# A helical minibinder on ribosomal protein bS16

The binder in this post covers a surface of small ribosomal subunit protein bS16 that is built from strands, loops and a helix, with positively charged side chains scattered around nonpolar ones. The protein comes from unclassified Deltaproteobacteria, and the sequence may represent one domain of it.

Target sequence: MAVHIRFSRVGAKKQPHFRLVAAQHERSRDGRCLEVLGTYNPKLPEKKFTAKKERIEFWLNQGALPTRIVYQLLKRECGISPKRIA

Starting binder, 92 residues: MSKKEEEYLDAKFDEIVEMVLNIAKAMKDEDEEAKFMTKLIEILSESDDDREMLKRLLRVVKEFEKELKKKGKDTRMVKKLIKAIEKALEAL

Here is the predicted structure of the unmutated complex.
Amino acid sequence: MAVHIRFSRVGAKKQPHFRLVAAQHERSRDGRCLEVLGTYNPKLPEKKFTAKKERIEFWLNQGALPTRIVYQLLKRECGISPKRIA
Amino acid sequence: MSKKEEEYLDAKFDEIVEMVLNIAKAMKDEDEEAKFMTKLIEILSESDDDREMLKRLLRVVKEFEKELKKKGKDTRMVKKLIKAIEKALEAL
């Protein structure tokens, strides 16, 4: 079972925002995740993207695969360069 | 896909994400920014293949360009994003 690091949409339809999660690839998008790794809320005035850098690195070391948007954000916002993409 | 082709595609996605973030940063209306970013993040977070992802992204960005034209707003950044997406599709 592959673990992915991906965004999961949360919040109301008019107020959407995202959690960054470690989740098993075969689970449904609204199913349980293994860990919440951060948030993205475009409505915040500052710090729209937050990330638990140490937990993200843990999951990457365990072989978790980031989706393409997550890969690019980790490089730009956290200075983390994952070796593979989901 | 060869290693060089993967590196080229990765660089194109990096460019596309940067353009998306720059466009969002330039938006003055926080509600418009949130709508735009939400749609783009949803598309870019899907586990579809890269070709379908880029096609969906292109559709959304073109609709946004039309809205900017209706409002008489600057479309230069969005036009650059459209061209970058089209170039990435040609590489696939």
């Amino acid at each position: 079972m592959a673990v992915h690091i991906r965004f999961s949409r949360v919040g109301a339809k008019k107020q959407p925002h995202f959690r960054l999660v470690a989740a098993q690839h075969e689970r449904s998008r609204d199913g349980r995740c293994l860990e919440v790794l951060g948030t993205y809320n475009p409505k915040l005035p500052e710090k729209k993207f937050t990330a638990k850098k140490e937990r993200i690195e843990f999951w990457l070391n365990q072989g978790a695969l980031p989706t393409r948007i997550v890969y690019q954000l980790l490089k730009r916002e956290c200075g983390i360069s994952p070796k593979r993409i989901a | 896909m060869s290693k060089k082709e993967e590196e080229y595609l990765d660089a194109k996605f990096d460019e596309i994400v940067e353009m998306v973030l720059n466009i969002a940063k330039a938006m003055k209306d926080e509600d418009e920014e949130a709508k735009f970013m939400t749609k783009l993040i949803e598309i870019l977070s899907e586990s579809d293949d890269d070709r379908e992802m880029l096609k969906r992204l292109l559709r959304v960005v073109k609709e946004f360009e039309k809205e900017l034209k209706k409002k008489g707003k600057d479309t230069r950044m969005v036009k650059k994003l459209i061209k970058a997406i089209e170039k990435a599709l040609e590489a696939l």

The binder's first helix lies along the target helix bearing Arg68, Ile69, Gln72 and Arg76. Its second helix crosses the target's strand residues Phe7, Arg9, Phe18 and Tyr40 and reaches the loop around Pro42 and Lys43, while its third approaches Arg68.

Every structure and binding outcome here comes from computation, not from experiment. Each variant carries substitutions in the binder and is compared with the reference, the best design up to that point.

## Along the target's helix

E18D is predicted to be harmless. Glu18, in the binder's first helix, forms a salt bridge with the target's Arg76, whereas the shorter aspartate only grazes Arg76 and Gln72. That charge pair seems to contribute little, and the starting design remains the reference.

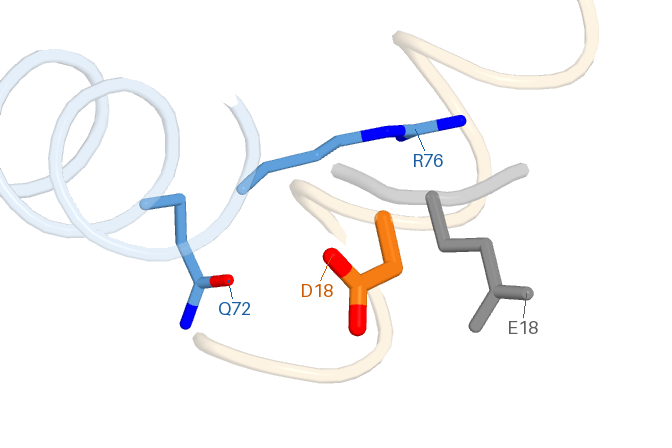
E18D beside the target's Gln72 and Arg76, with the old side chain in gray, the new one in orange and target residues in blue. Only one of the repeated predictions is pictured each time, with dashes for its possible hydrogen bonds; the text follows the consensus of the predictions, so the two can differ.

L9P + F13N leaves computed binding about the same. The binder's Phe13 rests against the target's Arg68, which Asn13 hardly reaches. The binder shifts, bringing Pro9 against Arg68 and its Tyr8 against the target's Tyr71, while its Asp10 loses a salt bridge to Arg68. Gains and losses may cancel, and neither substitution is kept.

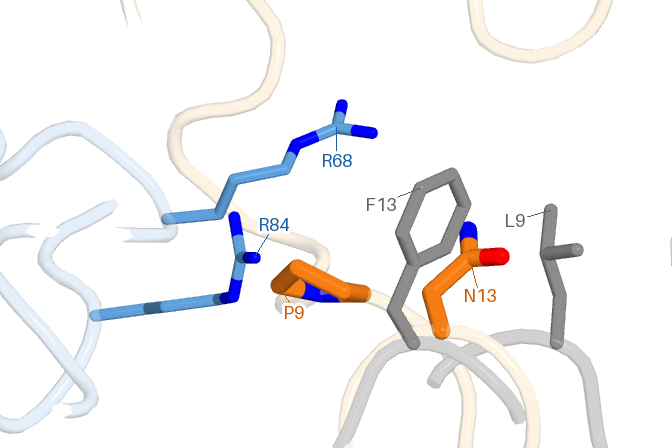
L9P + F13N near the target's Arg68 and Arg84, with the old binder laid onto the new pose.

With L44Y, the modelled interaction is essentially unchanged. Leucine and tyrosine at this second-helix position both lean on the target's Ile69, and the larger ring finds no new partner. Leucine stays.

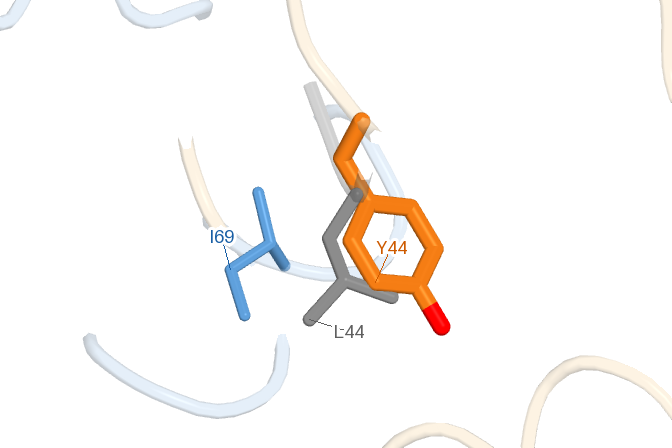
L44Y next to the target's Ile69.

D10I + A34I + E46I is expected to bind about as well as the reference. The binder's Ile10 trades the salt bridge with Arg68 for nonpolar contact with the target's Tyr71 and Ile85. Ile34 adds the target's Pro16 to the Pro42 and Lys43 that alanine already touches, and binder position 46, marginal before, has no lasting contact. The extra nonpolar surface brings no net gain, so the set is dropped.

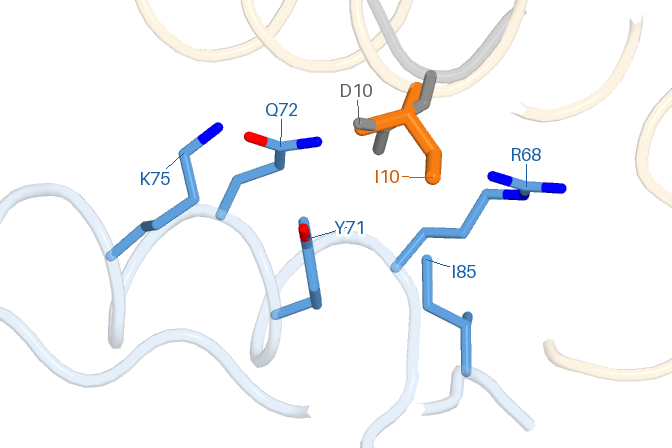
D10I among the target's Arg68, Tyr71, Gln72, Lys75 and Ile85.

## The strand face and its surroundings

S45E is predicted to bind far better. Ser45, in the binder's second helix, only skims the target's Phe7, Thr67 and Ile69. Glutamate lies against these and Arg6, forming a hydrogen bond with Thr67 and a salt bridge with Arg6. Its length probably lets it fill the space while delivering a carboxylate to polar partners. Although the binder's Glu42 loses touch with the target's Phe18, this variant becomes the reference.

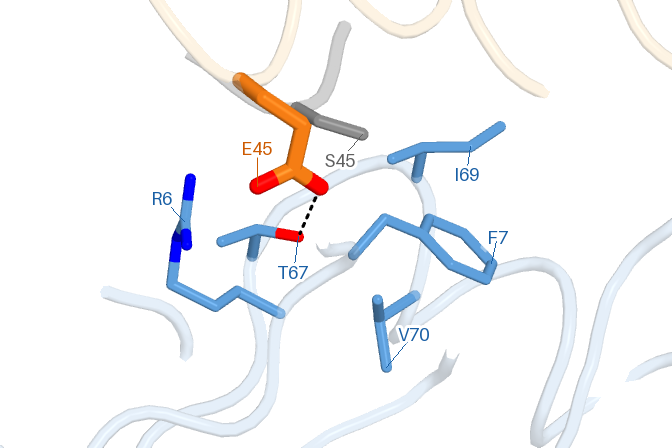
S45E with the target's Arg6, Phe7, Thr67, Ile69 and Val70.

Computed binding goes down with V17I + E45S + D50N. Returning to serine removes the bonds to the target's Arg6 and Thr67. The binder's Ile17 adds contact with Arg68, its Leu21 leaves Ile69, and position 50 stays at the fringe of Arg68. Given the preceding result, losing Glu45 is the likeliest cause, and the reference stands.

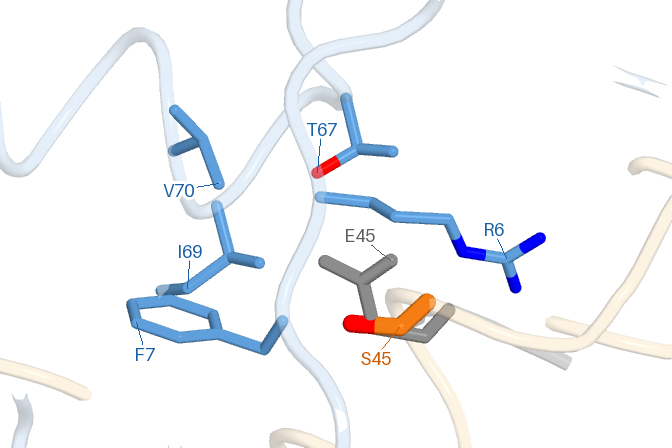
E45S with the target's Arg6, Phe7, Thr67, Ile69 and Val70.

I41A is expected to be a much weaker binder. Ile41, a helical turn from Glu45, nestles against the target's aromatic Phe7, Phe18 and Tyr40, and alanine reaches only Phe18. The salt bridge from Glu45 to Arg6 also goes, as does contact between the binder's Glu33 and the target's Lys48. This lone substitution suggests that nonpolar bulk here anchors the second helix. Isoleucine is retained.

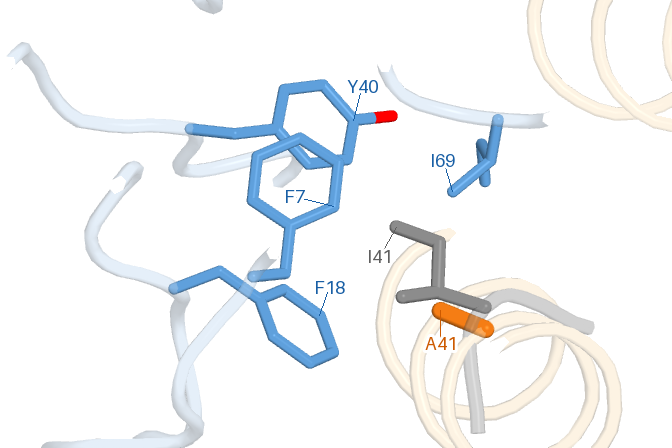
I41A with the target's Phe7, Phe18, Tyr40 and Ile69.

The modelled interaction gets weaker with D10N + F13S + E42K. The binder's Asn10 holds the target's Arg68 by a hydrogen bond instead of a salt bridge, Ser13 still touches it, and Asp14 picks up a salt bridge to it. Lys42 loses glutamate's pairing with the target's Arg9, and Glu45 loses its pairing with Arg6. Reversing a charge near arginine is a plausible cost, but the effects cannot be separated. None is kept.

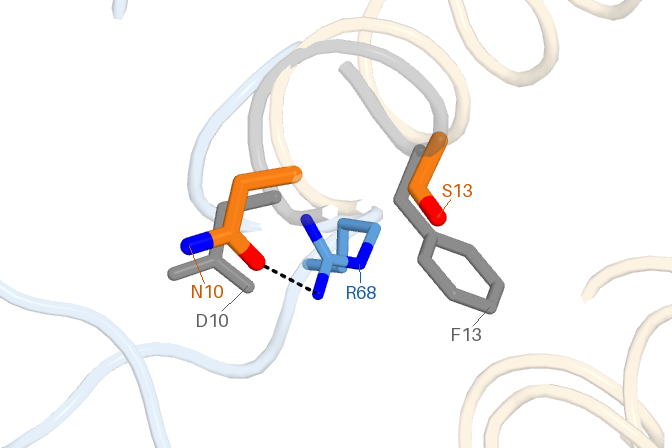
D10N + F13S around the target's Arg68.

N22F + I41E is predicted to be very harmful and is discarded. Phe22, in the first helix, gives up asparagine's hydrogen bond to the target's Arg76. Glu41 touches the target's Arg9 and Phe18 but abandons Phe7 and Tyr40. The binder shifts, its Leu21 leaving Ile69 and Leu73 and its Asp10 moving from Arg68 to Gln72 and Lys75. As with alanine, poor coverage of the aromatic patch could explain the loss, though Phe22 may contribute.

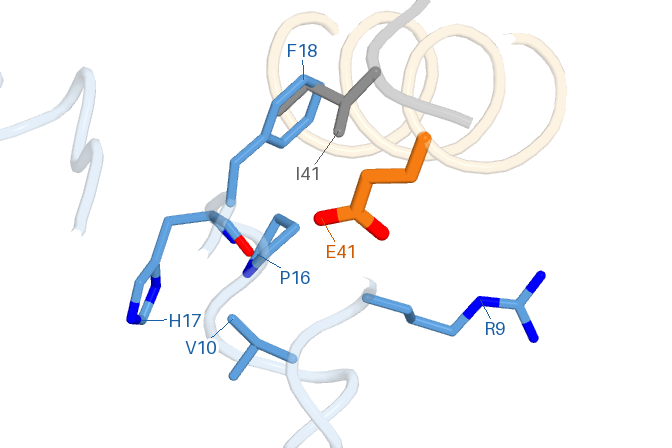
I41E near the target's Arg9, Val10, Pro16, His17 and Phe18, with the old binder laid onto the new pose.

## The target's helix and the Pro42 loop

L21K + M37F is predicted to bind much worse. The binder's Leu21 sits among the target's Ile69, Gln72, Leu73 and Arg76. Lysine gives up that fit, pairing with Glu77 but bringing its positive charge close to Arg76. Phe37 touches the target's Tyr40 and Pro42 just as methionine does. The pose shifts, separating the binder's Val17 from Ile69 and its Asn22 from Arg76. Lysine is the more obvious suspect, though it is not tested alone, and the reference is unchanged.

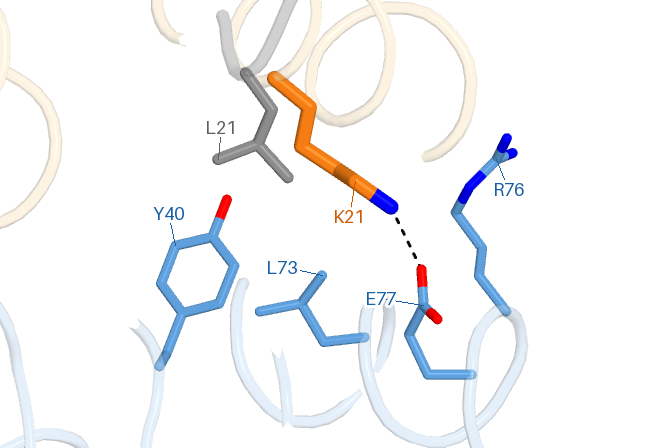
L21K near the target's Tyr40, Leu73, Arg76 and Glu77, with the old binder laid onto the new pose.

With E18N + A34S, computed binding goes up. In the reference, the binder's Glu18 only brushes the target's Gln72 and Arg76, while Asn18 hydrogen-bonds to both. An amide can donate as well as accept hydrogen bonds, which may suit this spot. Ser34 keeps alanine's contacts with the target's Pro42 and Lys43, and the binder's Asp10 loses its salt bridge to Arg68. The new bonds point toward Asn18 without proving its role, and both substitutions enter the reference.

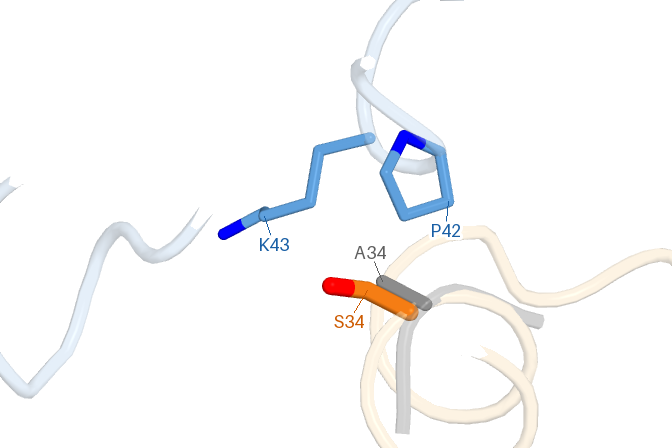
A34S beside the target's Pro42 and Lys43.

F13Q + V17F + S34M makes the modelled interaction far weaker. The binder's Gln13 gains a hydrogen bond to the target's Arg68, but Phe17 loses valine's contact with Ile69, and Met34 exchanges Lys43 for Pro16. Asn18 also lets go of Gln72, and the binder's Lys25 comes near the like-charged Arg76. The larger side chains may disturb the seating of both helices. The variant is set aside.

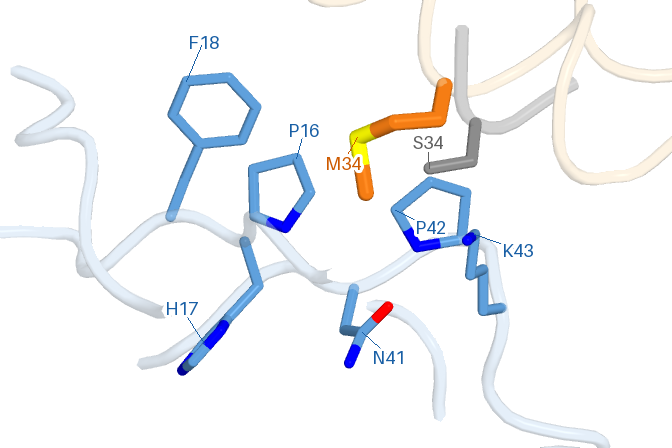
S34M with the target's Pro16, His17, Phe18, Asn41, Pro42 and Lys43.

## Polar contacts and neighboring side chains

D14E + D50V is expected to be a weaker binder. Glu14, in the first helix, preserves the hydrogen bond to the target's Gln72 and adds a salt bridge to Lys75. In the third helix, Asp50 pairs with the target's Arg68 in this reference, and valine makes no stable contact. The binder's Asp10 takes up Arg68 instead, so the contacts do not clearly explain the decline. Both aspartates stay.

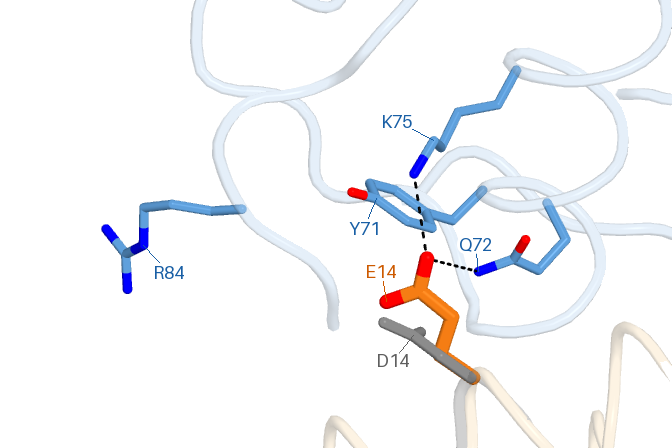
D14E near the target's Tyr71, Gln72, Lys75 and Arg84.

D14N + E33R + E42T is predicted to bind better. Asn14 maintains the hydrogen bond to the target's Gln72. Arg33, in the second helix, gives up a salt bridge with the target's Lys48 but hydrogen-bonds to the backbone of its Pro42, Lys43 and Leu44. Thr42 loses the salt bridge to Arg9, and Ser34 slips off Pro42. Arginine's grip on the loop may outweigh these losses and its closeness to the positive Lys48, although no substitution is isolated. All three pass into the reference.

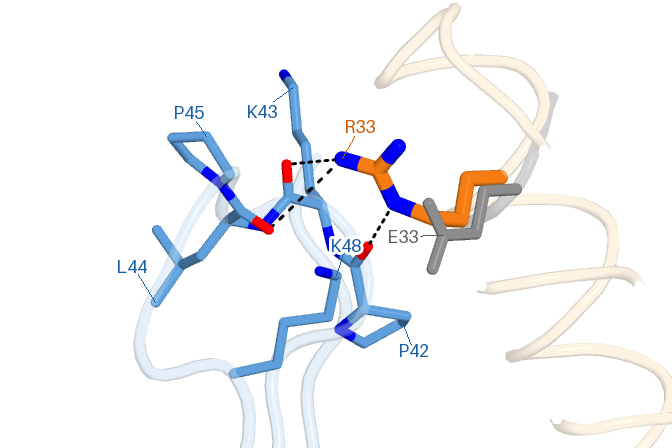
E33R with the target's Pro42, Lys43, Leu44, Pro45 and Lys48.

Computed binding drops sharply with F13A + E45V. The binder's Ala13 still touches the target's Arg68, but Val45 keeps only Phe7, losing Arg6, Ile69 and the hydrogen bond to Thr67. Other polar contacts rearrange, including loss of the salt bridge from the binder's Asp31 to Lys43. Since position 13 has tolerated a smaller residue before, valine is the likelier cause: like serine, it lacks glutamate's reach and charge. Neither change is kept.

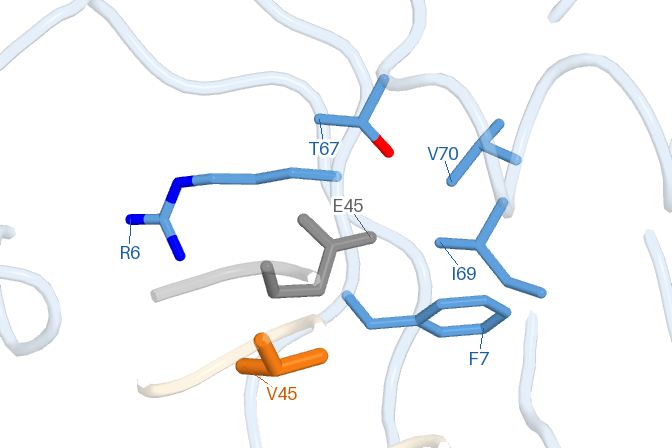
E45V with the target's Arg6, Phe7, Thr67, Ile69 and Val70.

K25I + L44G is predicted to be harmless. Ile25, in the first helix, meets the target's Glu46, where lysine had merely grazed Arg76. Gly44 all but loses Ile69, as the binder's Val17 also parts from it. The binder's Asp10 gains contacts with the target's Tyr71, Gln72 and Lys75, while Asn14 and Asn18 release Gln72. These exchanges apparently balance, and the reference holds.

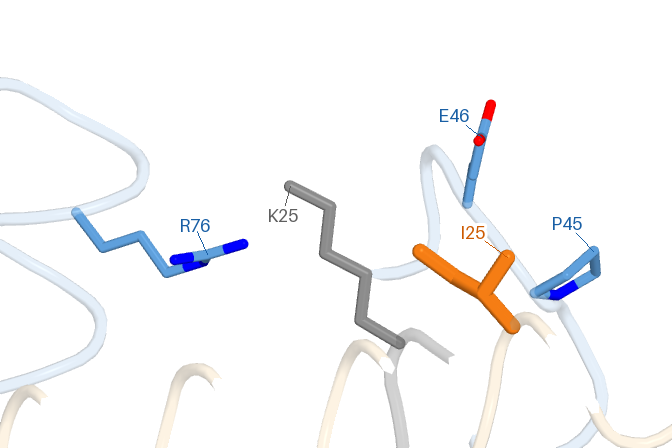
K25I near the target's Pro45, Glu46 and Arg76.

## The whole interface

The best design carries D14N + E18N + E33R + A34S + E42T + S45E. It is predicted to bind far better than the start, with a confidently modelled interface.

Final binder: MSKKEEEYLDAKFNEIVNMVLNIAKAMKDEDERSKFMTKLITILEESDDDREMLKRLLRVVKEFEKELKKKGKDTRMVKKLIKAIEKALEAL

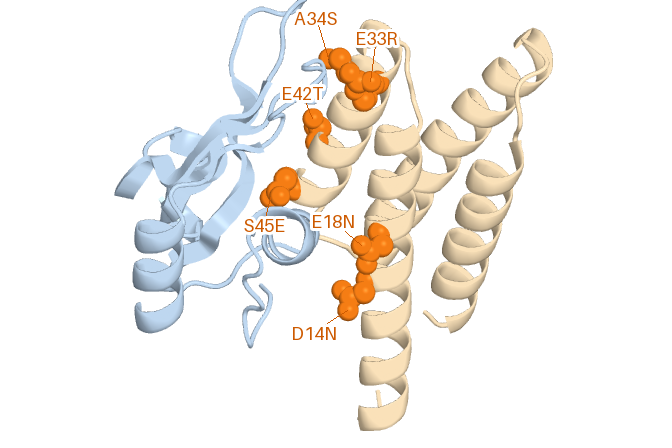
The final complex, with the target in pale blue, the binder in pale orange and side chains that differ from the start as orange spheres.

The predictions most clearly favor two features of the binder's second helix, each supported by a single substitution. Position 41 needs a substantial nonpolar side chain, such as isoleucine, against the target's Phe7, Phe18 and Tyr40. Position 45 favors glutamate, lying along Arg6, Phe7 and Ile69 and hydrogen-bonding to Thr67. Its salt bridge to Arg6 comes and goes between models, so charge pairing is probably only part of the benefit.

Grouped substitutions give more tentative support to the binder's Val17 and Leu21 against the target's helix, asparagines at 14 and 18 facing Gln72, and Arg33 reaching the loop backbone. Binder position 44 appears permissive, and salt bridges from positions 10, 18, 33 and 42 can be given up without a net predicted loss.

The predictions argue against a tiny or charged residue at binder position 41, a short one at 45 and, less certainly, lysine at 21 or an aromatic ring at 17. They favor a binder that covers the target's nonpolar patches and places hydrogen-bonding side chains around them.